# Mutating a nanobody against an AraC-type arabinose-binding/dimerisation domain

This site asked a binder to satisfy several kinds of chemistry at once. Leucine, phenylalanine and proline residues offered a nonpolar surface, while nearby basic residues, an acidic C-terminal stretch and exposed backbone groups needed either polar partners or continued access to water. The target was an AraC-type arabinose-binding/dimerisation domain-containing protein from Acidobacteriota, possibly represented here by a single domain, and the binder was a 125-residue nanobody (VHH).

Target sequence: MRSAAQSPFKVTHGAWGGLRPTELGERIQLRHLRGGASQACWLTMGAGSKVSTPGVAAECIVTVIEGRLTCLVLGNELQLLPTHHALIPPHVPFLLRAAGRTSATVLLHCSSTLPEWPELQAE

Starting nanobody: EVQLVESGGGLVEAGGSLRLSCVASGLTSSILYMAWFRQVPGQEREFVSHINWRGGRTYYADSVKGRFTISRDNAKNAMYLQMNELKPDDTAVYYCAASALLPRDDGTDVLLSFWGQGTQVTVSS

This is the structural model for those sequences.
């Protein structure tokens, strides 16, 4: 007889809001979901707030869930709206800013196993 | 504008050590991150290590973890790479890179990368 905790396969589910947030400076919260081969970060950014990263050890997919996001990368300024995405190569630095007068919600995803991902710094 | 100058490269026997330096000048207060990359002719540039300039947090490529140590001296605007237990596979031109957040005339920001000219590291077997 096996409990669900001893199954060879495990499905984890829930709402992003149920995960414990990490505060990054002023008005920025990070929620991290880590699997064996993939990671995702739910980032809520107050209006005008900024986060930067030296890049990720894998391709990073940035998806806007809510609000308007400016992504600065390789000298470009990308304006991203809900459902828009950016696919950023490994180790490329980028900066995200909640544009306009509203907050932004961003999903960051990569297939990295790095324990410290994402390395984000509030600006 | 940020200018970067690497130094400390050279020829060393396998198992030996070298220390690379990178000195930044110009608008150095705008730097967010600094990094080391390396390149073998005919291959793409490979990430080695980076350091968060303000907080000092470091990260290393798996191929150098445990052998290389990145550090910084903010007062001198300098970054270092201590390379120990060197292997022939470490032979490359090593580049210093910096990412800086610079203001534009219209009040917006731009994130730019700046690169040094590179310094050769050759590890003999």
């Amino acid at each position: 007889m096996r409990s669900a905790a001893q199954s060879p396969f495990k499905v984890t589910h829930g709402a992003w809001g149920g995960l414990r947030p990490t505060e990054l400076g002023e008005r920025i919260q990070l929620r991290h979901l880590r699997g064996g081969a993939s990671q995702a970060c739910w980032l809520t950014m107050g209006a005008g707030s900024k986060v930067s990263t030296p890049g990720v050890a894998a391709e990073c997919i940035v998806t806007v869930i809510e609000g308007r996001l400016t992504c600065l990368v390789l000298g470009n300024e990308l304006q991203l709206l809900p459902t828009h995405h950016a696919l950023i190569p490994p180790h490329v630095p980028f900066l995200l800013r909640a544009a306009g007068r509203t907050s932004a919600t961003v999903l960051l995803h990569c297939s990295s196993t790095l324990p410290e991902w994402p390395e984000l710094q509030a600006e | 504008e940020v200018q970067l100058v690497e130094s400390g490269g050279g020829l060393v026997e396998a198992g030996g050590s070298l220390r690379l330096s990178c000195v930044a000048s110009g608008l150095t207060s705008s730097i967010l991150y600094m990094a080391w990359f390396r390149q073998v002719p005919g291959q793409e540039r490979e990430f080695v290590s980076h350091i968060n300039w303000r907080g000092g947090r470091t990260y290393y490529a798996d191929s150098v973890k445990g052998r290389f140590t990145i550090s910084r001296d903010n007062a001198k605007n300098a970054m270092y790479l201590q390379m120990n237990e060197l292997k022939p596979d470490d032979t490359a031109v090593y580049y210093c890179a910096a990412s800086a957040l610079l203001p534009r005339d219209d009040g917006t920001d731009v994130l730019l990368s700046f690169w040094g000219q590179g310094t050769q590291v050759t590890v003999s077997s």

All structures and binding effects described here were computed, and none was measured. Residues are numbered sequentially along each chain, without an antibody numbering scheme. Every mutation was in the nanobody, and each mutant was made from and compared with the baseline, the best design up to that point.

## G55N

Nanobody G55, in CDR2, had no consistent contact with the target. Replacing it with asparagine improved predicted binding, and the mutant became the baseline. N55 lay at the fringe of the interface, grazing target E119 and Q121. A small amide plausibly suited this polar neighbourhood, although such light contact did not fully explain the gain.

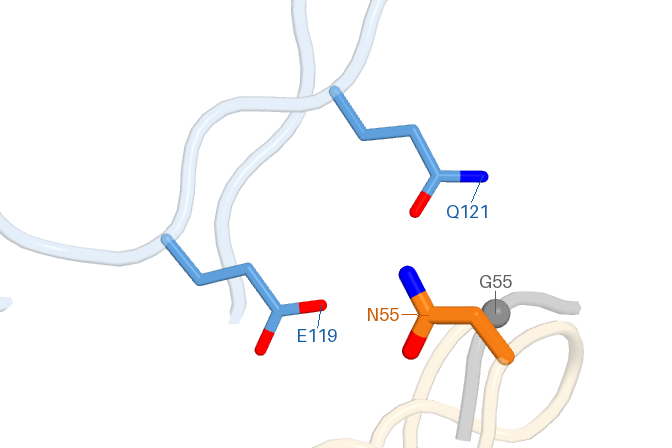
G55N beside target E119 and Q121, with the old residue in gray, the new side chain in orange and target residues in blue. Dashes in these pictures mark polar contacts in a single prediction; only those that persist from model to model count as bonds in the text.

## L112D

L112, in CDR3, only brushed target G75. With aspartate in its place the mutant ranked lower, and leucine was retained. D112 made the same marginal contact, so the interface offered no clear explanation. In this background, the carboxylate may have lacked a partner to compensate for lying near the target surface.

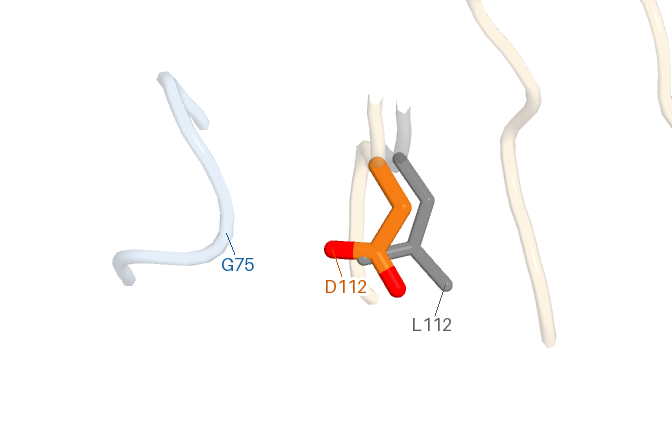
L112D next to target G75.

## P103R + D109E + L111F

All three mutations fell in CDR3. P103 had no lasting target contact, D109 formed a salt bridge with target K50, and L111 rested on target P93 and F94 while its backbone hydrogen-bonded to that of target G75. The mutant ranked higher, and all three were carried forward.

R103 stayed clear of the target and E109 kept the salt bridge. F111 spread across target L72, P93, F94 and L95, though without the backbone bond. Nanobody Y59 also lost its contact with target A57, and nanobody R104 its salt bridge with target E77. Fuller coverage of the nonpolar patch by an aromatic ring was a plausible source of the gain, but no mutation was tested separately.

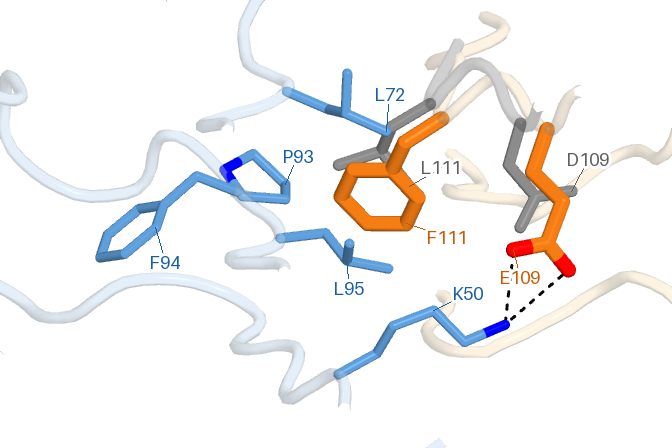
L111F and D109E with target K50, L72, P93, F94 and L95.

## D105P + L112D

In CDR3, D105 made no regular contact with the target, and L112 still only skimmed target G75. Predicted binding was improved, and the pair entered the baseline.

P105 did not engage the target. D112, however, now lay against target G75 and hydrogen-bonded to its backbone, and nanobody F111 restored the backbone bond to the same glycine. Because L112D alone had ranked lower earlier, its effect appeared to depend on context. Proline restricts backbone motion and may have helped position the loop, but the three previously adopted CDR3 mutations could also have contributed.

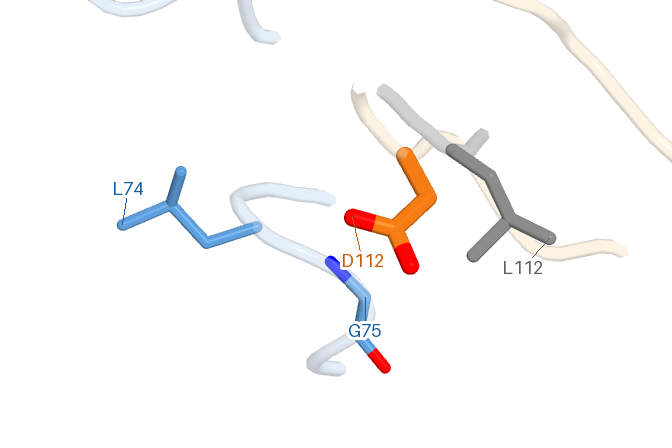
L112D alongside target L74 and G75.

## Y33L

Y33, in CDR1, lay across target S52, T53 and P54 and hydrogen-bonded to S52, including its backbone. Leucine at this position sharply reduced predicted binding and was rejected. The mutant could not be placed reliably on the target, so no new contacts could be assigned. This single mutation showed the importance of the tyrosine, probably because it combined a flat packing surface with a hydroxyl group, and leucine supplied neither.

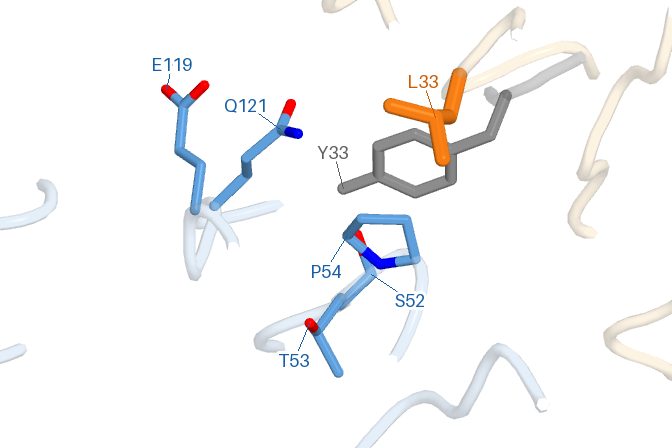
Y33L with target S52, T53, P54, E119 and Q121.

## D112S + S113K

Within CDR3, D112 contacted target G75 and bonded to its backbone, whereas S113 barely reached target P93. The double mutant ranked far lower and was discarded.

S112 no longer held the target, nanobody F111 lost its backbone bond to target G75, and nanobody R57 left target E119. New interactions did not compensate: K113 met target P93 and hydrogen-bonded to the backbone of target H91, and nanobody N55 bonded to target Q121. Loosened pairing around the glycine and a charge beside nonpolar residues were both possible causes.

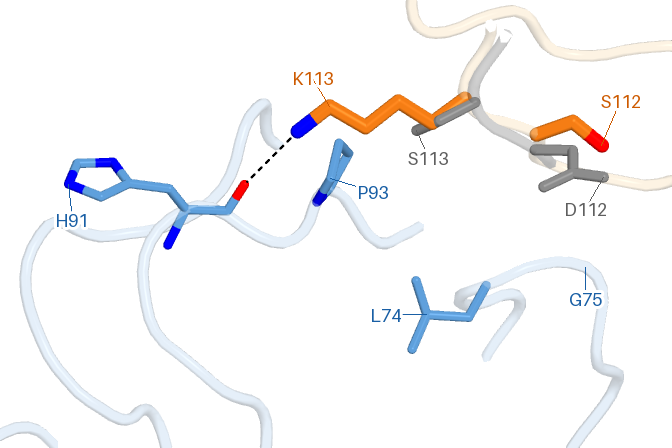
S113K and D112S near target L74, G75, H91 and P93.

## N52Q + R54L

These CDR2 residues faced the target's C-terminal stretch, N52 hydrogen-bonding to target E119 and Q121 and R54 forming a salt bridge with target E123. Predicted binding was greatly reduced, leaving the baseline as it was.

Q52 kept only the bond to E119, L54 found no stable partner, and nanobody R57 again lost target E119. Leucine could not pair with a carboxylate, and the longer amide may have been poorly positioned, but their separate costs were unknown.

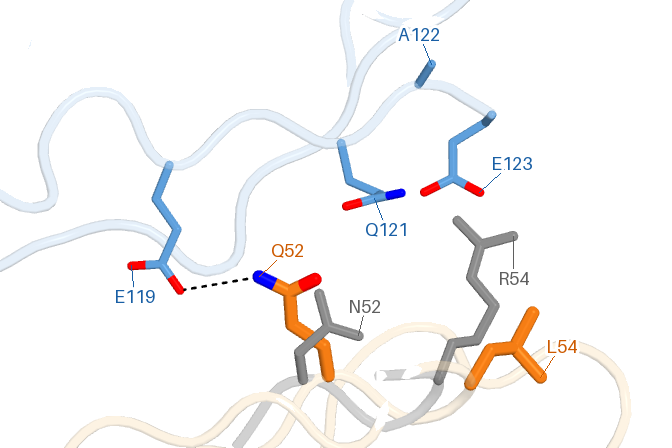
N52Q and R54L with target E119, Q121, A122 and E123.

## L32F + F111P

L32, in CDR1, leaned on target E123. F111 covered target L72, P93, F94 and L95 and shared a backbone hydrogen bond with target G75. This combination ranked far below the baseline and was dropped.

No dependable model of the complex emerged. Proline lacks both the aromatic ring and the backbone NH, which made F111P a likely cause, although harm from the bulkier F32 could not be excluded.

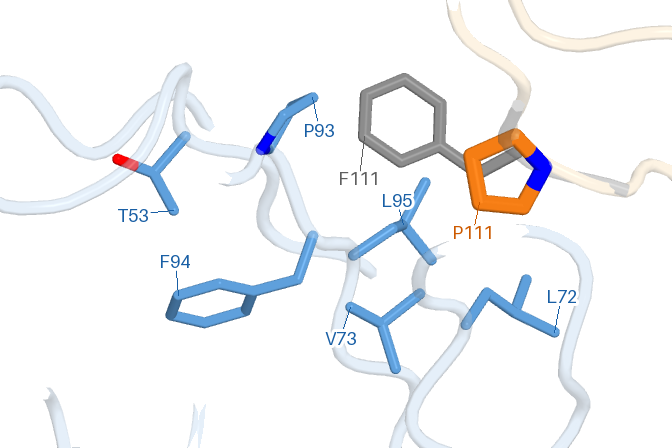
F111P with target T53, L72, V73, P93, F94 and L95.

## S99A + S113L

The two CDR3 serines bordered target P93, with S99 packed against it and S113 just in reach. The mutant ranked higher and became the baseline.

A99 preserved the proline contact, and L113 settled against both target L74 and P93. Nanobody F111 gained a backbone hydrogen bond with target L74, and nanobody D112 also came to rest on that leucine. Exchanging hydroxyl groups for hydrocarbon probably suited this nonpolar surface. The visible gains centred on L113, but a contribution from A99 remained possible.

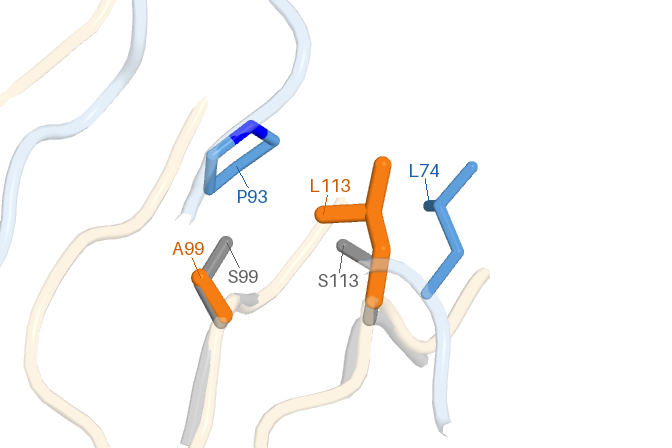
S113L and S99A beside target L74 and P93.

## N52F + F111I

N52 hydrogen-bonded to target Q121 in this baseline, while F111 occupied the nonpolar patch and paired with the backbone of target L74 and G75. Together the mutations caused a large reduction in predicted binding, and neither was kept.

F52 touched target P54, E119 and Q121 but could not replace the hydrogen bond. I111 retained the backbone pairing and contacted target L72, V73 and F94, leaving P93 and L95 uncovered. Nanobody L32, R57 and D112 also lost packing against target E123, E119 and G75, respectively. The losses suggested a poorer fit in both regions.

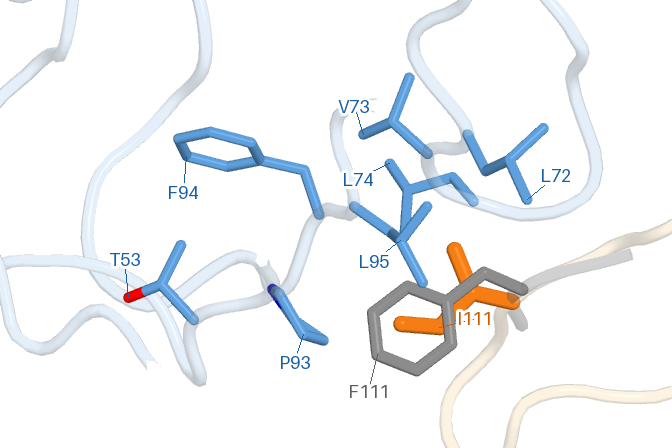
F111I with target T53, L72, V73, L74, P93, F94 and L95.

## R54W + V110T

R54 lay along target Q121 and paired with target E123, and V110, in CDR3, packed against target G75. The mutant ranked lower and was set aside.

W54 made no persistent contact, and T110 only grazed target L72 and G75. Nanobody N55 gained a hydrogen bond to target Q121, which may have partly offset the missing salt bridge and looser packing. Either mutation could have driven the decline.

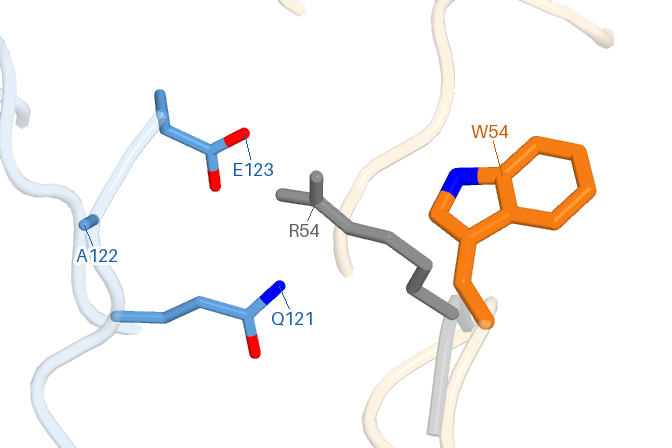
R54W near target Q121, A122 and E123.

## Y33K + N52D + R54V

Y33 held target S52, T53 and P54, N52 bonded to target Q121, and R54 engaged target Q121 and E123. The triple mutant ranked much lower and was not adopted.

Its position on the target was too uncertain to interpret. Loss of the tyrosine might have been sufficient, given Y33L. Adding an aspartate while removing an arginine would also be expected to disfavour approach to the acidic stretch.

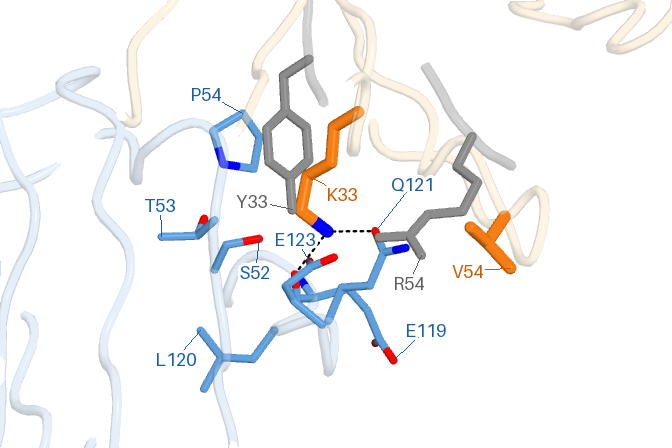
Y33K and R54V with target S52, T53, P54, E119, L120, Q121 and E123.

## Y33M + R54Y + R57T

This mutant replaced Y33, the partner of target S52 to P54, and two CDR2 arginines: R54, paired with target E123, and R57, resting on target E119. Predicted binding was strongly reduced, and the baseline stood.

M33 packed against target S52, T53, P54 and P93 without hydrogen bonds. Y54 touched target Q121 but had no charge to offer E123, and T57 fell out of contact. Packing alone apparently did not substitute for the lost polar interactions.

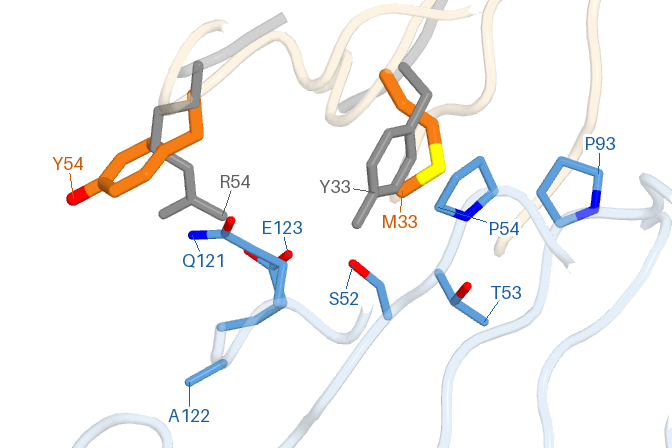
Y33M and R54Y with target S52, T53, P54, P93, Q121, A122 and E123.

## Y33W + F111L

Both aromatic residues were exchanged, Y33 on target S52 to P54 and F111 on target L72 and P93 to L95. The result ranked far lower, so both were retained.

W33 preserved the packing and reached target Q121, but formed no hydrogen bonds to S52. L111 kept the same partners and backbone pairing as phenylalanine. Elsewhere, nanobody R57 lost target E119 and nanobody D112 lost its bond to target G75. The pattern suggested that a ring alone was insufficient at position 33, although the smaller L111 may have shared the cost.

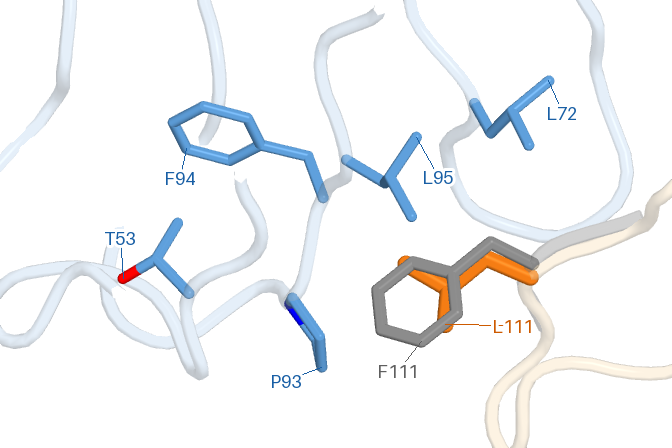
F111L with target T53, L72, P93, F94 and L95.

## L32R + Y33S + R54D

L32 and R54 both contacted target E123, and Y33 spanned target S52 to P54. Predicted binding fell steeply, and the mutations were rejected.

The model gave no trustworthy arrangement of the complex. Serine retained a hydroxyl but presumably lacked the reach and surface of tyrosine, while D54 would have faced a like charge. The effect of R32 could not be separated.

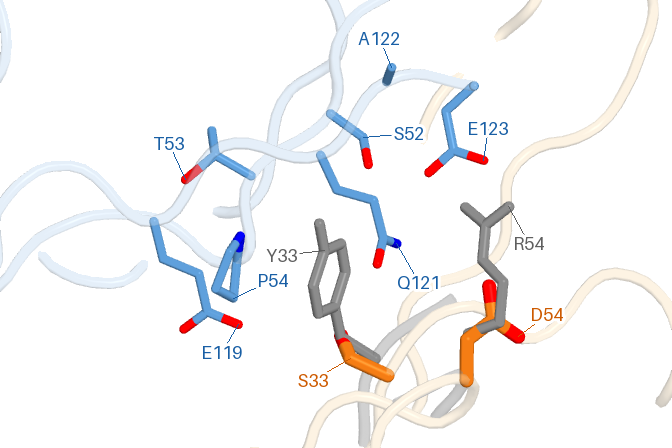
Y33S and R54D, with the mutant overlaid on the baseline pose, beside target S52, T53, P54, E119, Q121, A122 and E123.

## R57Q + L101I + L113K

R57 rested on target E119. In CDR3, L101 packed on target L95, and L113 on target L74 and P93. This mutant ranked far lower and was not carried forward.

Q57 barely met target E119, and I101 only brushed target K50 and L95. K113 again touched target P93 and bonded to the backbone of target H91, but did not contact L74. Nanobody F111 and D112 lost their bonds to the backbone of target L74 and G75, respectively. Lysine at 113 thus accompanied weakened backbone pairing in both mutants carrying it, though it was never tested alone.

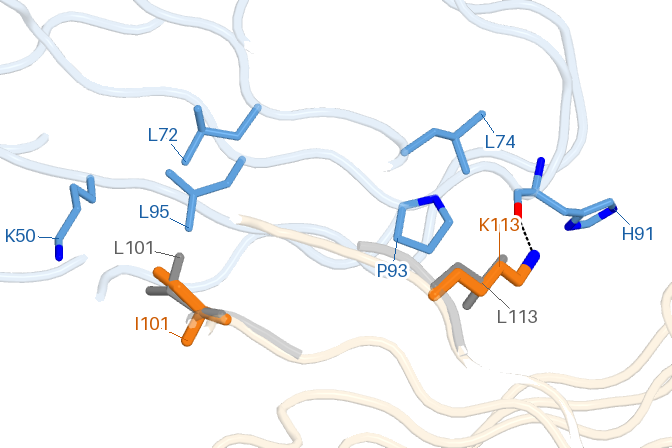
L113K and L101I with target K50, L72, L74, H91, P93 and L95.

## G55N + S99A + P103R + D105P + D109E + L111F + L112D + S113L

The best design overall carried these eight mutations. It ranked far higher than the starting nanobody, and its interface was predicted with confidence.

Final nanobody: EVQLVESGGGLVEAGGSLRLSCVASGLTSSILYMAWFRQVPGQEREFVSHINWRNGRTYYADSVKGRFTISRDNAKNAMYLQMNELKPDDTAVYYCAAAALLRRPDGTEVFDLFWGQGTQVTVSS

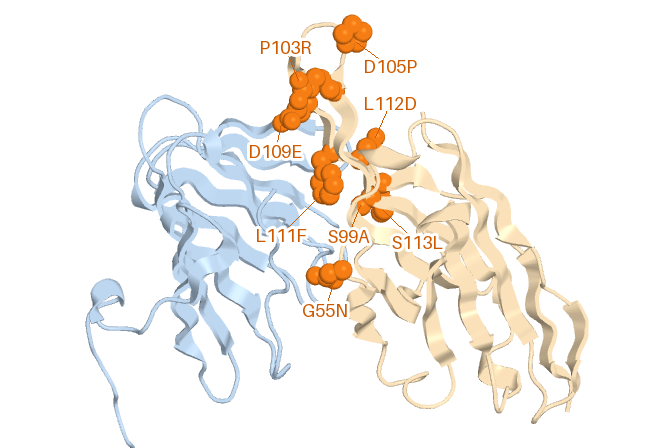
The final complex, with the target in pale blue, the nanobody in pale orange and the side chains that differ from the start as orange spheres.

## What the predictions favoured at this site

The clearest preference was for tyrosine at nanobody position 33, packing on target S52 to P54 and hydrogen-bonding to S52. Every mutant lacking it ranked far lower, although only Y33L isolated the position.

The nonpolar patch of target L72, L74 and P93 to L95 favoured hydrophobic CDR3 side chains: phenylalanine at 111 and leucine at 101 and 113, accompanied by A99 and V110. Higher-ranking designs also bonded to the backbone of target L74 and G75 through nanobody F111 and D112, with the aspartate succeeding only in the remodelled loop. At the edge of the patch, nanobody E109 formed salt bridges with target K50 and R97.

The target's stretch from E119 to E123 favoured polar and basic CDR2 partners, namely N52, N55, R54 and R57. Nanobody H50 bonded to target E119 and framework residues F37 and F47 packed on target H91 in both the starting and final designs, but these positions were not mutated.

The predictions argued against replacing Y33, removing positive charge opposite the acidic stretch, shrinking F111 and placing lysine at 113. Apart from the first, these cautions rested on combined mutations. Added hydrogen bonds or contacts did not ensure better predicted binding when established ones were lost.